Q: How can a binder cover a greasy, largely helical patch while accommodating the acidic and basic side chains around it? The target is an anti-sigma factor antagonist from Saccharomonospora, and the binder is a nanobody.

Target: MACTKDDLDLLVERPVAGLVVIRVAGEIDILGAPTLRRCIESCVAGASALVLDLSGTTFFGAAGLSVLVRTSALVERRHVRWALVCPTAVLRPLRVTDLDRELPVCTDFAEAVAVAASPALS

Starting nanobody: EVQLVESGGGVVQPGGSLRLSCAASGFGFLFFIMAWYRQAAGIERELIASIDFEGDTNYVDSVKGRFTISRDNSENTMYLQMNSLRAEDTGLYYCARIRRGRGVADYWGQGTLVTVSS

This is the structural model for those sequences.
């Protein structure tokens, strides 16, 4: 499933039962962040695991950080495992705010799937 | 470098009020859960109030209705308004940043002393 709005494209995939992958392309700014947030909320409702693939993200600001922090709280409440694929453009703001130690950051998709699909506690 | 600096402690009579401040720097303050801890002499630090990134608060029963935690994200500052102070509120008050996922503090201030006495 794809959603194109405000220079943001979201592709939702369900490759195996319980796993949702959201692939992001474009800008996560104050205009695009609500669209991403609503998509995540919708997808988490029936999921066991979520991979948020940000590798196609061309802009990532404070609104994007807020979406990630909200997602962290949501998946914790819903007992959903999750992981993030974060390119350098996303990693830098995460490091500056010290959020990279609080979120399940991965550098490639295979790693993220492994983290999200693994048993709960490692 | 993460820094948390408390201020506002002092000596006050029972029934009085104090307002503590915690100035934060070196991290994305608005994205973190922040908390106040209290330590009386000879006792472990006790979590007394917390406030999350959305402004939702939690309190231990002994301070509910008397203490109010708040935050000003534009000033990177957390507050603790303490009313109806009692002798048992005497202690060192610490500002803390809470590590998400584990629910424990990972950074602390140096503490500000509150003394409630006649």
């Amino acid at each position: 499933m794809a959603c194109t709005k405000d220079d943001l494209d979201l592709l939702v995939e369900r490759p195996v039962a319980g796993l949702v992958v959201i692939r992001v392309a474009g800008e996560i700014d104050i205009l695009g962040a609500p669209t991403l947030r609503r998509c995540i909320e919708s997808c988490v409702a029936g999921a066991s695991a979520l991979v948020l693939d940000l590798s196609g993200t061309t802009f990532f600001g404070a609104a994007g950080l807020s979406v990630l922090v909200r997602t962290s709280a949501l998946v914790e409440r819903r007992h959903v495992r999750w992981a993030l694929v974060c390119p350098t453009a996303v990693l830098r703001p995460l490091r500056v705010t010290d959020l990279d130690r609080e979120l399940p950051v991965c550098t490639d998709f295979a790693e993220a799937v492994a983290v999200a699909a693994s048993p709960a506690l490692s | 470098e993460v820094q948390l600096v408390e201020s506002g402690g002092g000596v006050v009579q029972p029934g009085g009020s104090l307002r503590l401040s915690c100035a934060a720097s070196g991290f994305g303050f608005l994205f973190f859960i922040m908390a106040w801890y209290r330590q009386a002499a000879g006792i472990e630090r006790e979590l007394i109030a917390s406030i999350d990134f959305e402004g939702d608060t939690n309190y231990v029963d002994s301070v509910k209705g008397r203490f109010t935690i708040s935050r000003d994200n534009s000033e990177n500052t957390m507050y603790l308004q303490m009313n109806s102070l009692r002798a048992e509120d005497t202690g060192l008050y610490y500002c803390a940043r809470i590590r998400r996922g584990r629910g424990v503090a990972d950074y602390w201030g140096q503490g500000t002393l509150v003394t409630v006495s006649s």

A: The site sets target L65, V69 and L99 among charged residues such as R70, D98 and E102. The structures here are computed, so every effect on binding is a prediction, not a measurement. Numbering runs sequentially along each chain, with no antibody scheme.

Q: Binder F31, in CDR1, nestles against target L65, S66, V69, T97 and L99. Does F31Q affect binding?

A: It seems to: predicted binding weakens. No reliable bound arrangement emerges, probably because polar glutamine covers this patch poorly. The start remains the working design.

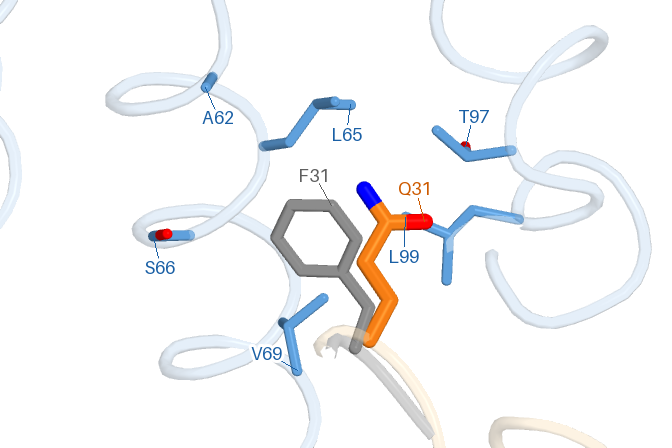
F31Q is overlaid on the earlier pose, with the old side chain gray, the new orange, and target residues including L65, V69 and L99 blue. In every panel, a dashed line is a polar contact in that particular model; the text follows the consensus of the predictions, so the two can differ.

Q: Binder R97, in CDR3, forms a salt bridge with target D98. How does binding shift, if at all, with R97S?

A: It shifts downward in the prediction, and the binder's placement becomes uncertain. Short, neutral serine presumably cannot replace the charge pair.

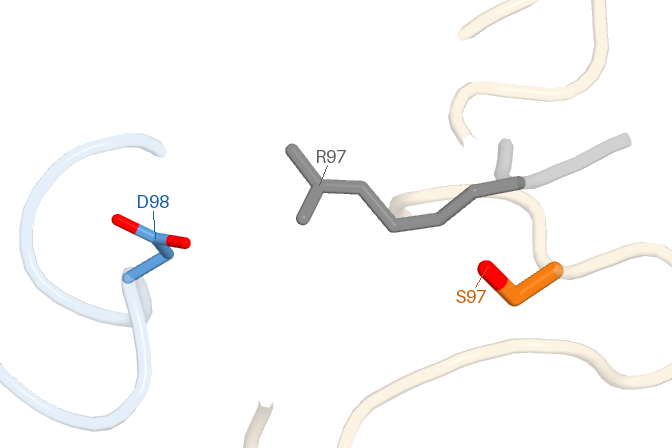
R97S is shown beside target D98.

Q: Binder F53, in CDR2, rests on target V69. Where does F53G stand relative to the working design?

A: Behind it, as modelled, with no dependable pose. Removing the ring likely uncovers V69 and loosens the loop.

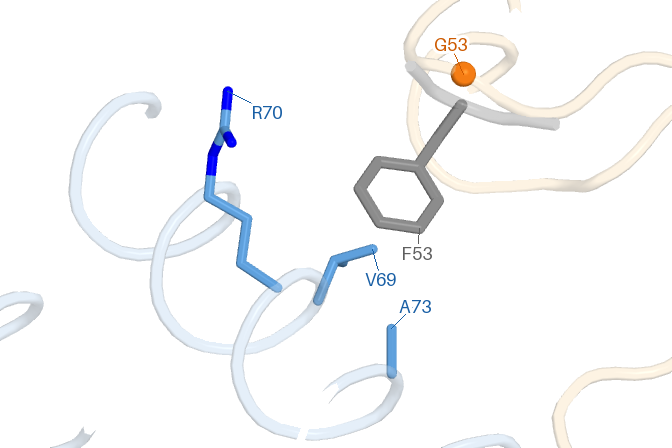
F53G is overlaid on the earlier pose near target V69, R70 and A73.

Q: Binder F31 covers the hydrophobic patch, and E54 pairs with target R70. Is F31Y with E54L a downgrade, an upgrade or neither?

A: A predicted downgrade, without a settled pose. Burying a hydroxyl or losing the salt bridge could each be responsible.

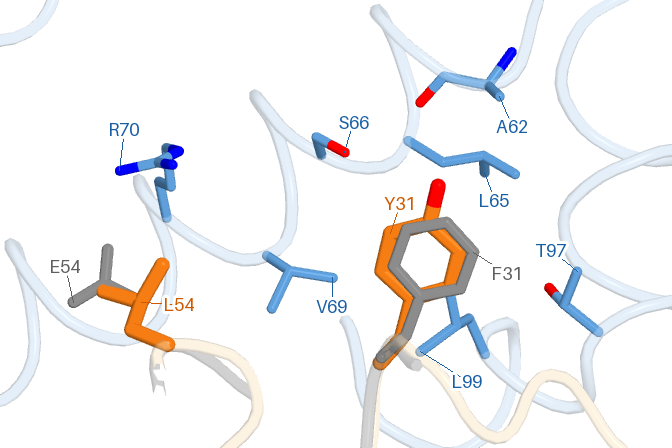
F31Y and E54L are overlaid on the earlier pose near target L65, V69, R70 and L99.

Q: Binder F32 lies against target L99 and E102, while binder R99 grazes target R101 and E102. Is binding lower or higher after F32Y with R99L?

A: Lower, by prediction, and the new contacts are unresolved. The added hydroxyl or the lost positive charge may matter, but their effects cannot be separated.

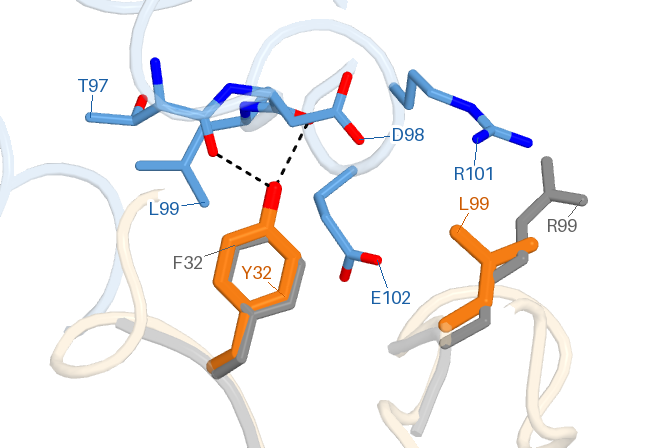
F32Y and R99L appear with target L99, R101 and E102.

Q: Binder G28 makes a backbone-to-backbone hydrogen bond with target T97, and binder F53 touches target V69. Does G28E with F53W bind more tightly?

A: No, computed binding is weaker, with no clear docking. Both changes add bulk, so either might crowd the interface.

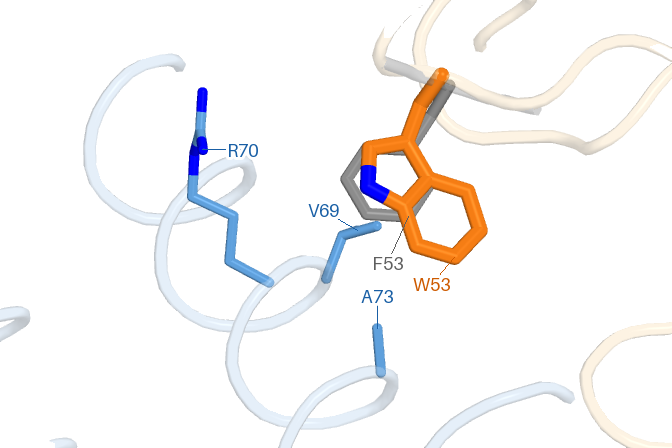
F53W is overlaid on the earlier pose beside target V69, R70 and A73.

Q: Does G28H alone, at that backbone contact with target T97, affect binding?

A: Apparently so: modelled binding weakens, and the pose is uncertain. Glycine may permit a close approach or backbone shape that histidine cannot.

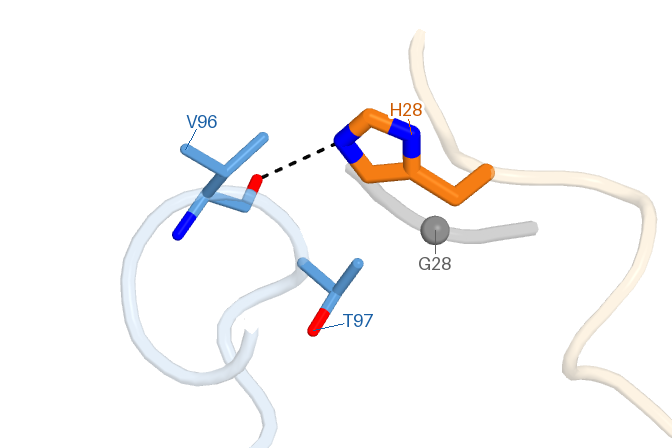
G28H is shown with target V96 and T97.

Q: Binder R100 has a backbone hydrogen bond to target E102. Which way, if either, does R100E move binding?

A: Downward, in the prediction. No trustworthy pose results, but glutamate would plausibly be repelled by target E76 and E102.

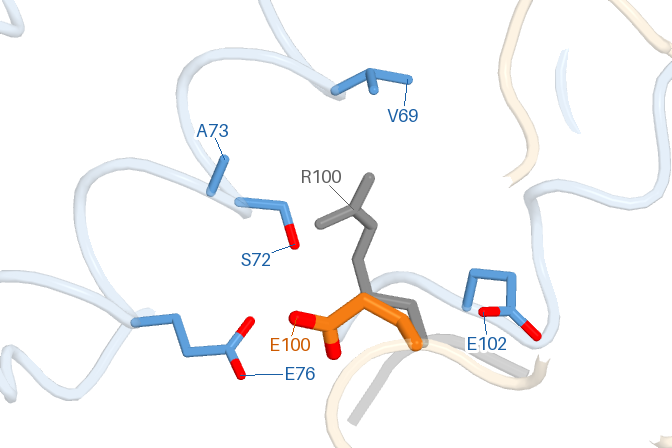
R100E is overlaid on the earlier pose near target S72, A73, E76 and E102.

Q: Where does G28S, replacing the glycine bonded to target T97, stand against the working design?

A: Behind it in predicted binding, with its placement unresolved. Even a small side chain seems to disturb this backbone contact.

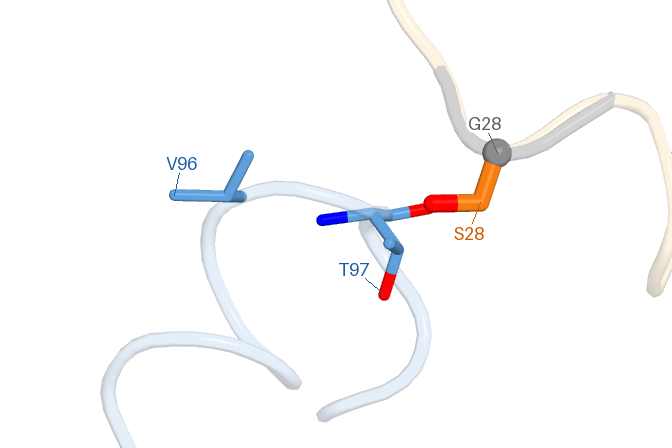
G28S is overlaid on the earlier pose beside target V96 and T97.

Q: G28A with R99N replaces that glycine and the arginine brushing target R101 and E102. Is it a step down, up or sideways?

A: A computed step down, with no reliable pose. Losing glycine would fit the other position 28 variants, though R99N may contribute. The working design is still the start.

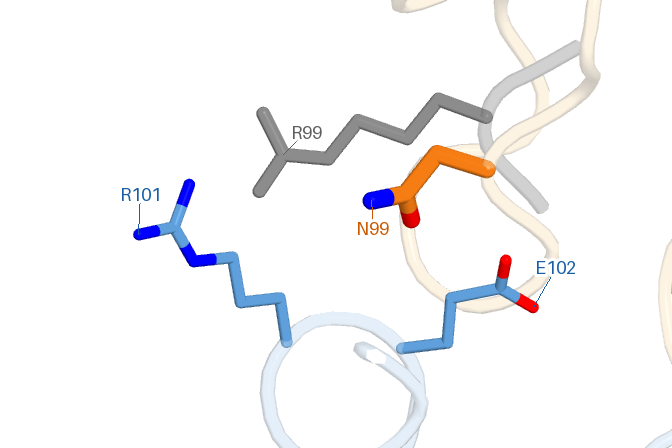
R99N appears with target R101 and E102.

Q: Binder E54 forms the salt bridge with target R70. Is binding lower or higher after E54G?

A: Lower, as predicted binding goes, and the docking is unclear. Glycine gives up the charge pair and may also make CDR2 too flexible.

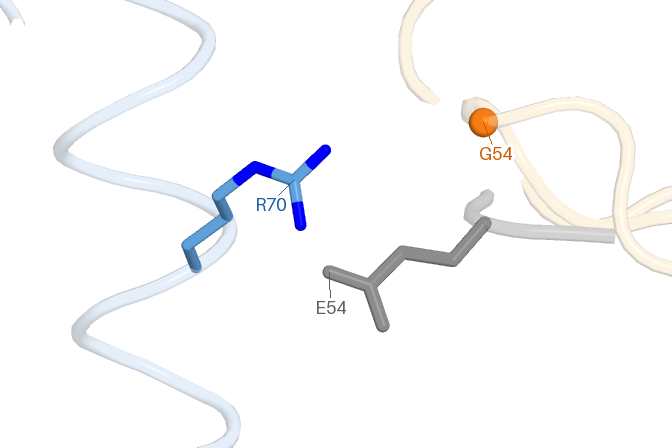
E54G is shown beside target R70.

Q: Binder L30, in CDR1, has no lasting target contact. Does L30E bind more tightly?

A: Yes, it is predicted to, and it joins the working design. E30 has no steady partner either, so the contacts don't explain the gain.

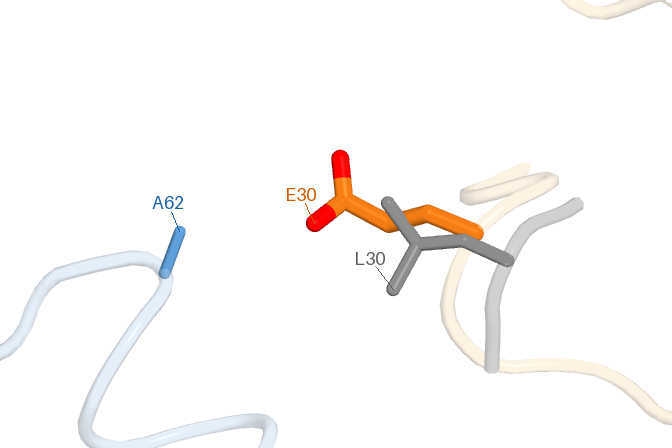
L30E is shown with target A62.

Q: Neither I33 nor G101 of the binder consistently touches the target. Does I33T with G101L affect binding?

A: It seems to: predicted binding improves, and both changes carry forward. Binder T33 makes no steady contact, L101 skims target E102, and binder R100 now leans on target S72. CDR3 may settle differently, but neither change can take the credit alone.

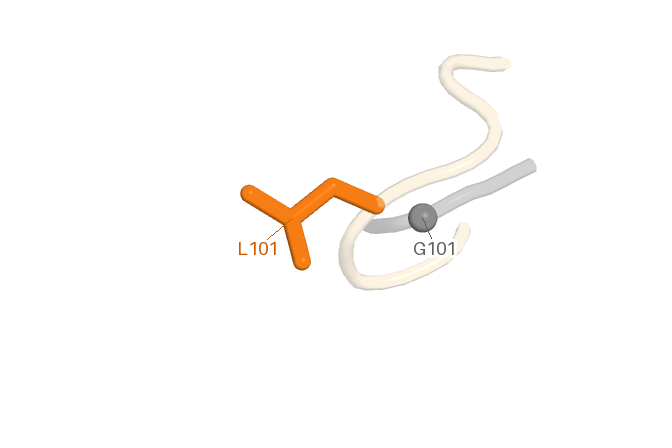
G101L is shown with no target residue close enough to draw.

Q: In this working design, binder R99 presses against target E102 and forms a salt bridge with it. How does binding shift, if at all, with R99S?

A: Upward, as modelled, so R99S is kept. S99 hydrogen-bonds to target E102, binder L101 gains packing and a backbone hydrogen bond there, and binder R100 forms a salt bridge with target E76. Small serine may let its neighbours approach more closely. The earlier R99L and R99N came with other changes on a different background, so they are not clean comparisons.

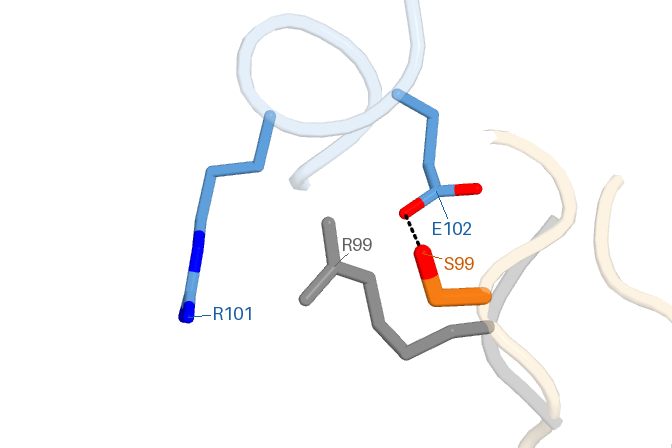
R99S appears beside target R101 and E102.

Q: Binder R100 now touches target A73, pairs with E76 and keeps its backbone bond to E102. Where does R100A stand?

A: About level in predicted binding, and the working design keeps arginine. Alanine retains only the backbone bond, suggesting that the side-chain contacts add little net benefit. The earlier R100E result may therefore reflect the added negative charge more than the missing arginine.

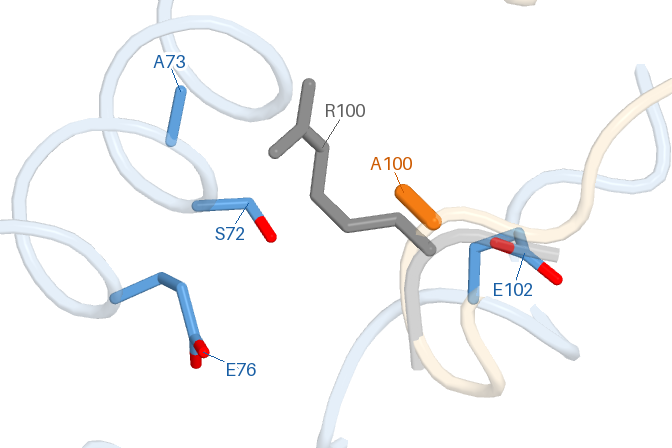
R100A is shown with target S72, A73, E76 and E102.

Q: Binder F31 still sits against target L65, S66, V69, T97 and L99. Is F31I a downgrade, an upgrade or a lateral move?

A: A large predicted downgrade, with no convincing pose, so F31 stays. Isoleucine is hydrophobic too, but its shorter, branched shape probably cannot fill the space of a flat ring.

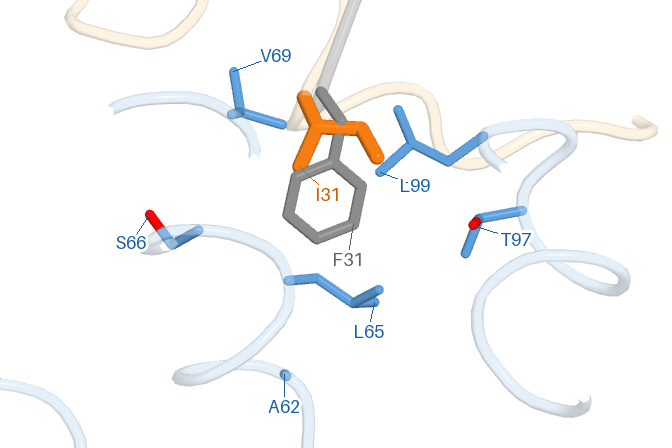
F31I appears among target L65, S66, V69, T97 and L99.

Q: Which design comes out best overall?

A: The one carrying L30E, I33T, R99S and G101L. Its predicted binding is far better than the start's, and its interface is modelled with confidence.

Sequence: EVQLVESGGGVVQPGGSLRLSCAASGFGFEFFTMAWYRQAAGIERELIASIDFEGDTNYVDSVKGRFTISRDNSENTMYLQMNSLRAEDTGLYYCARISRLRGVADYWGQGTLVTVSS

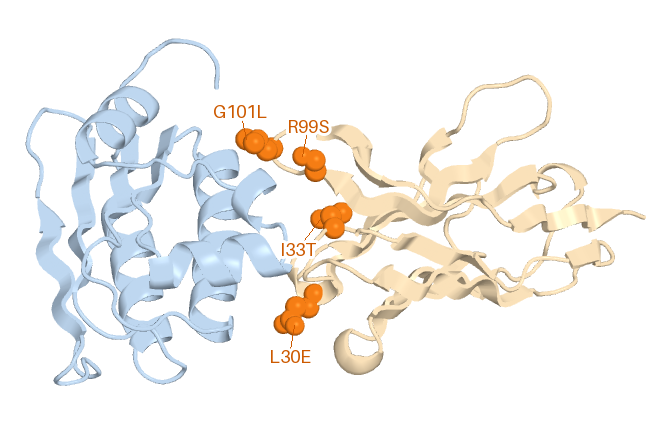
The whole final complex shows the target in pale blue and the binder in pale orange, with side chains that differ from the start as orange spheres.

Q: What does this target want from a binder?

A: The predictions favor phenylalanine at binder position 31 over target L65, V69 and L99, flanked by binder F32 and F53. They favor glycine at 28 for the backbone bond to target T97, and complementary charges at the rim: binder E54 for target R70, and binder R97 for target D98. Around target E102, they prefer a small hydrogen-bonding serine at binder 99, with backbone bonds from 100 and 101. Binder E30 and the T33 and L101 pair are also favored, for less clear reasons.

They argue against a side chain at 28, polar or branched replacements at 31, stripping the ring from 53, and removing the charges at 54 or 97. Position 100 tolerates alanine, but an acid there is best avoided.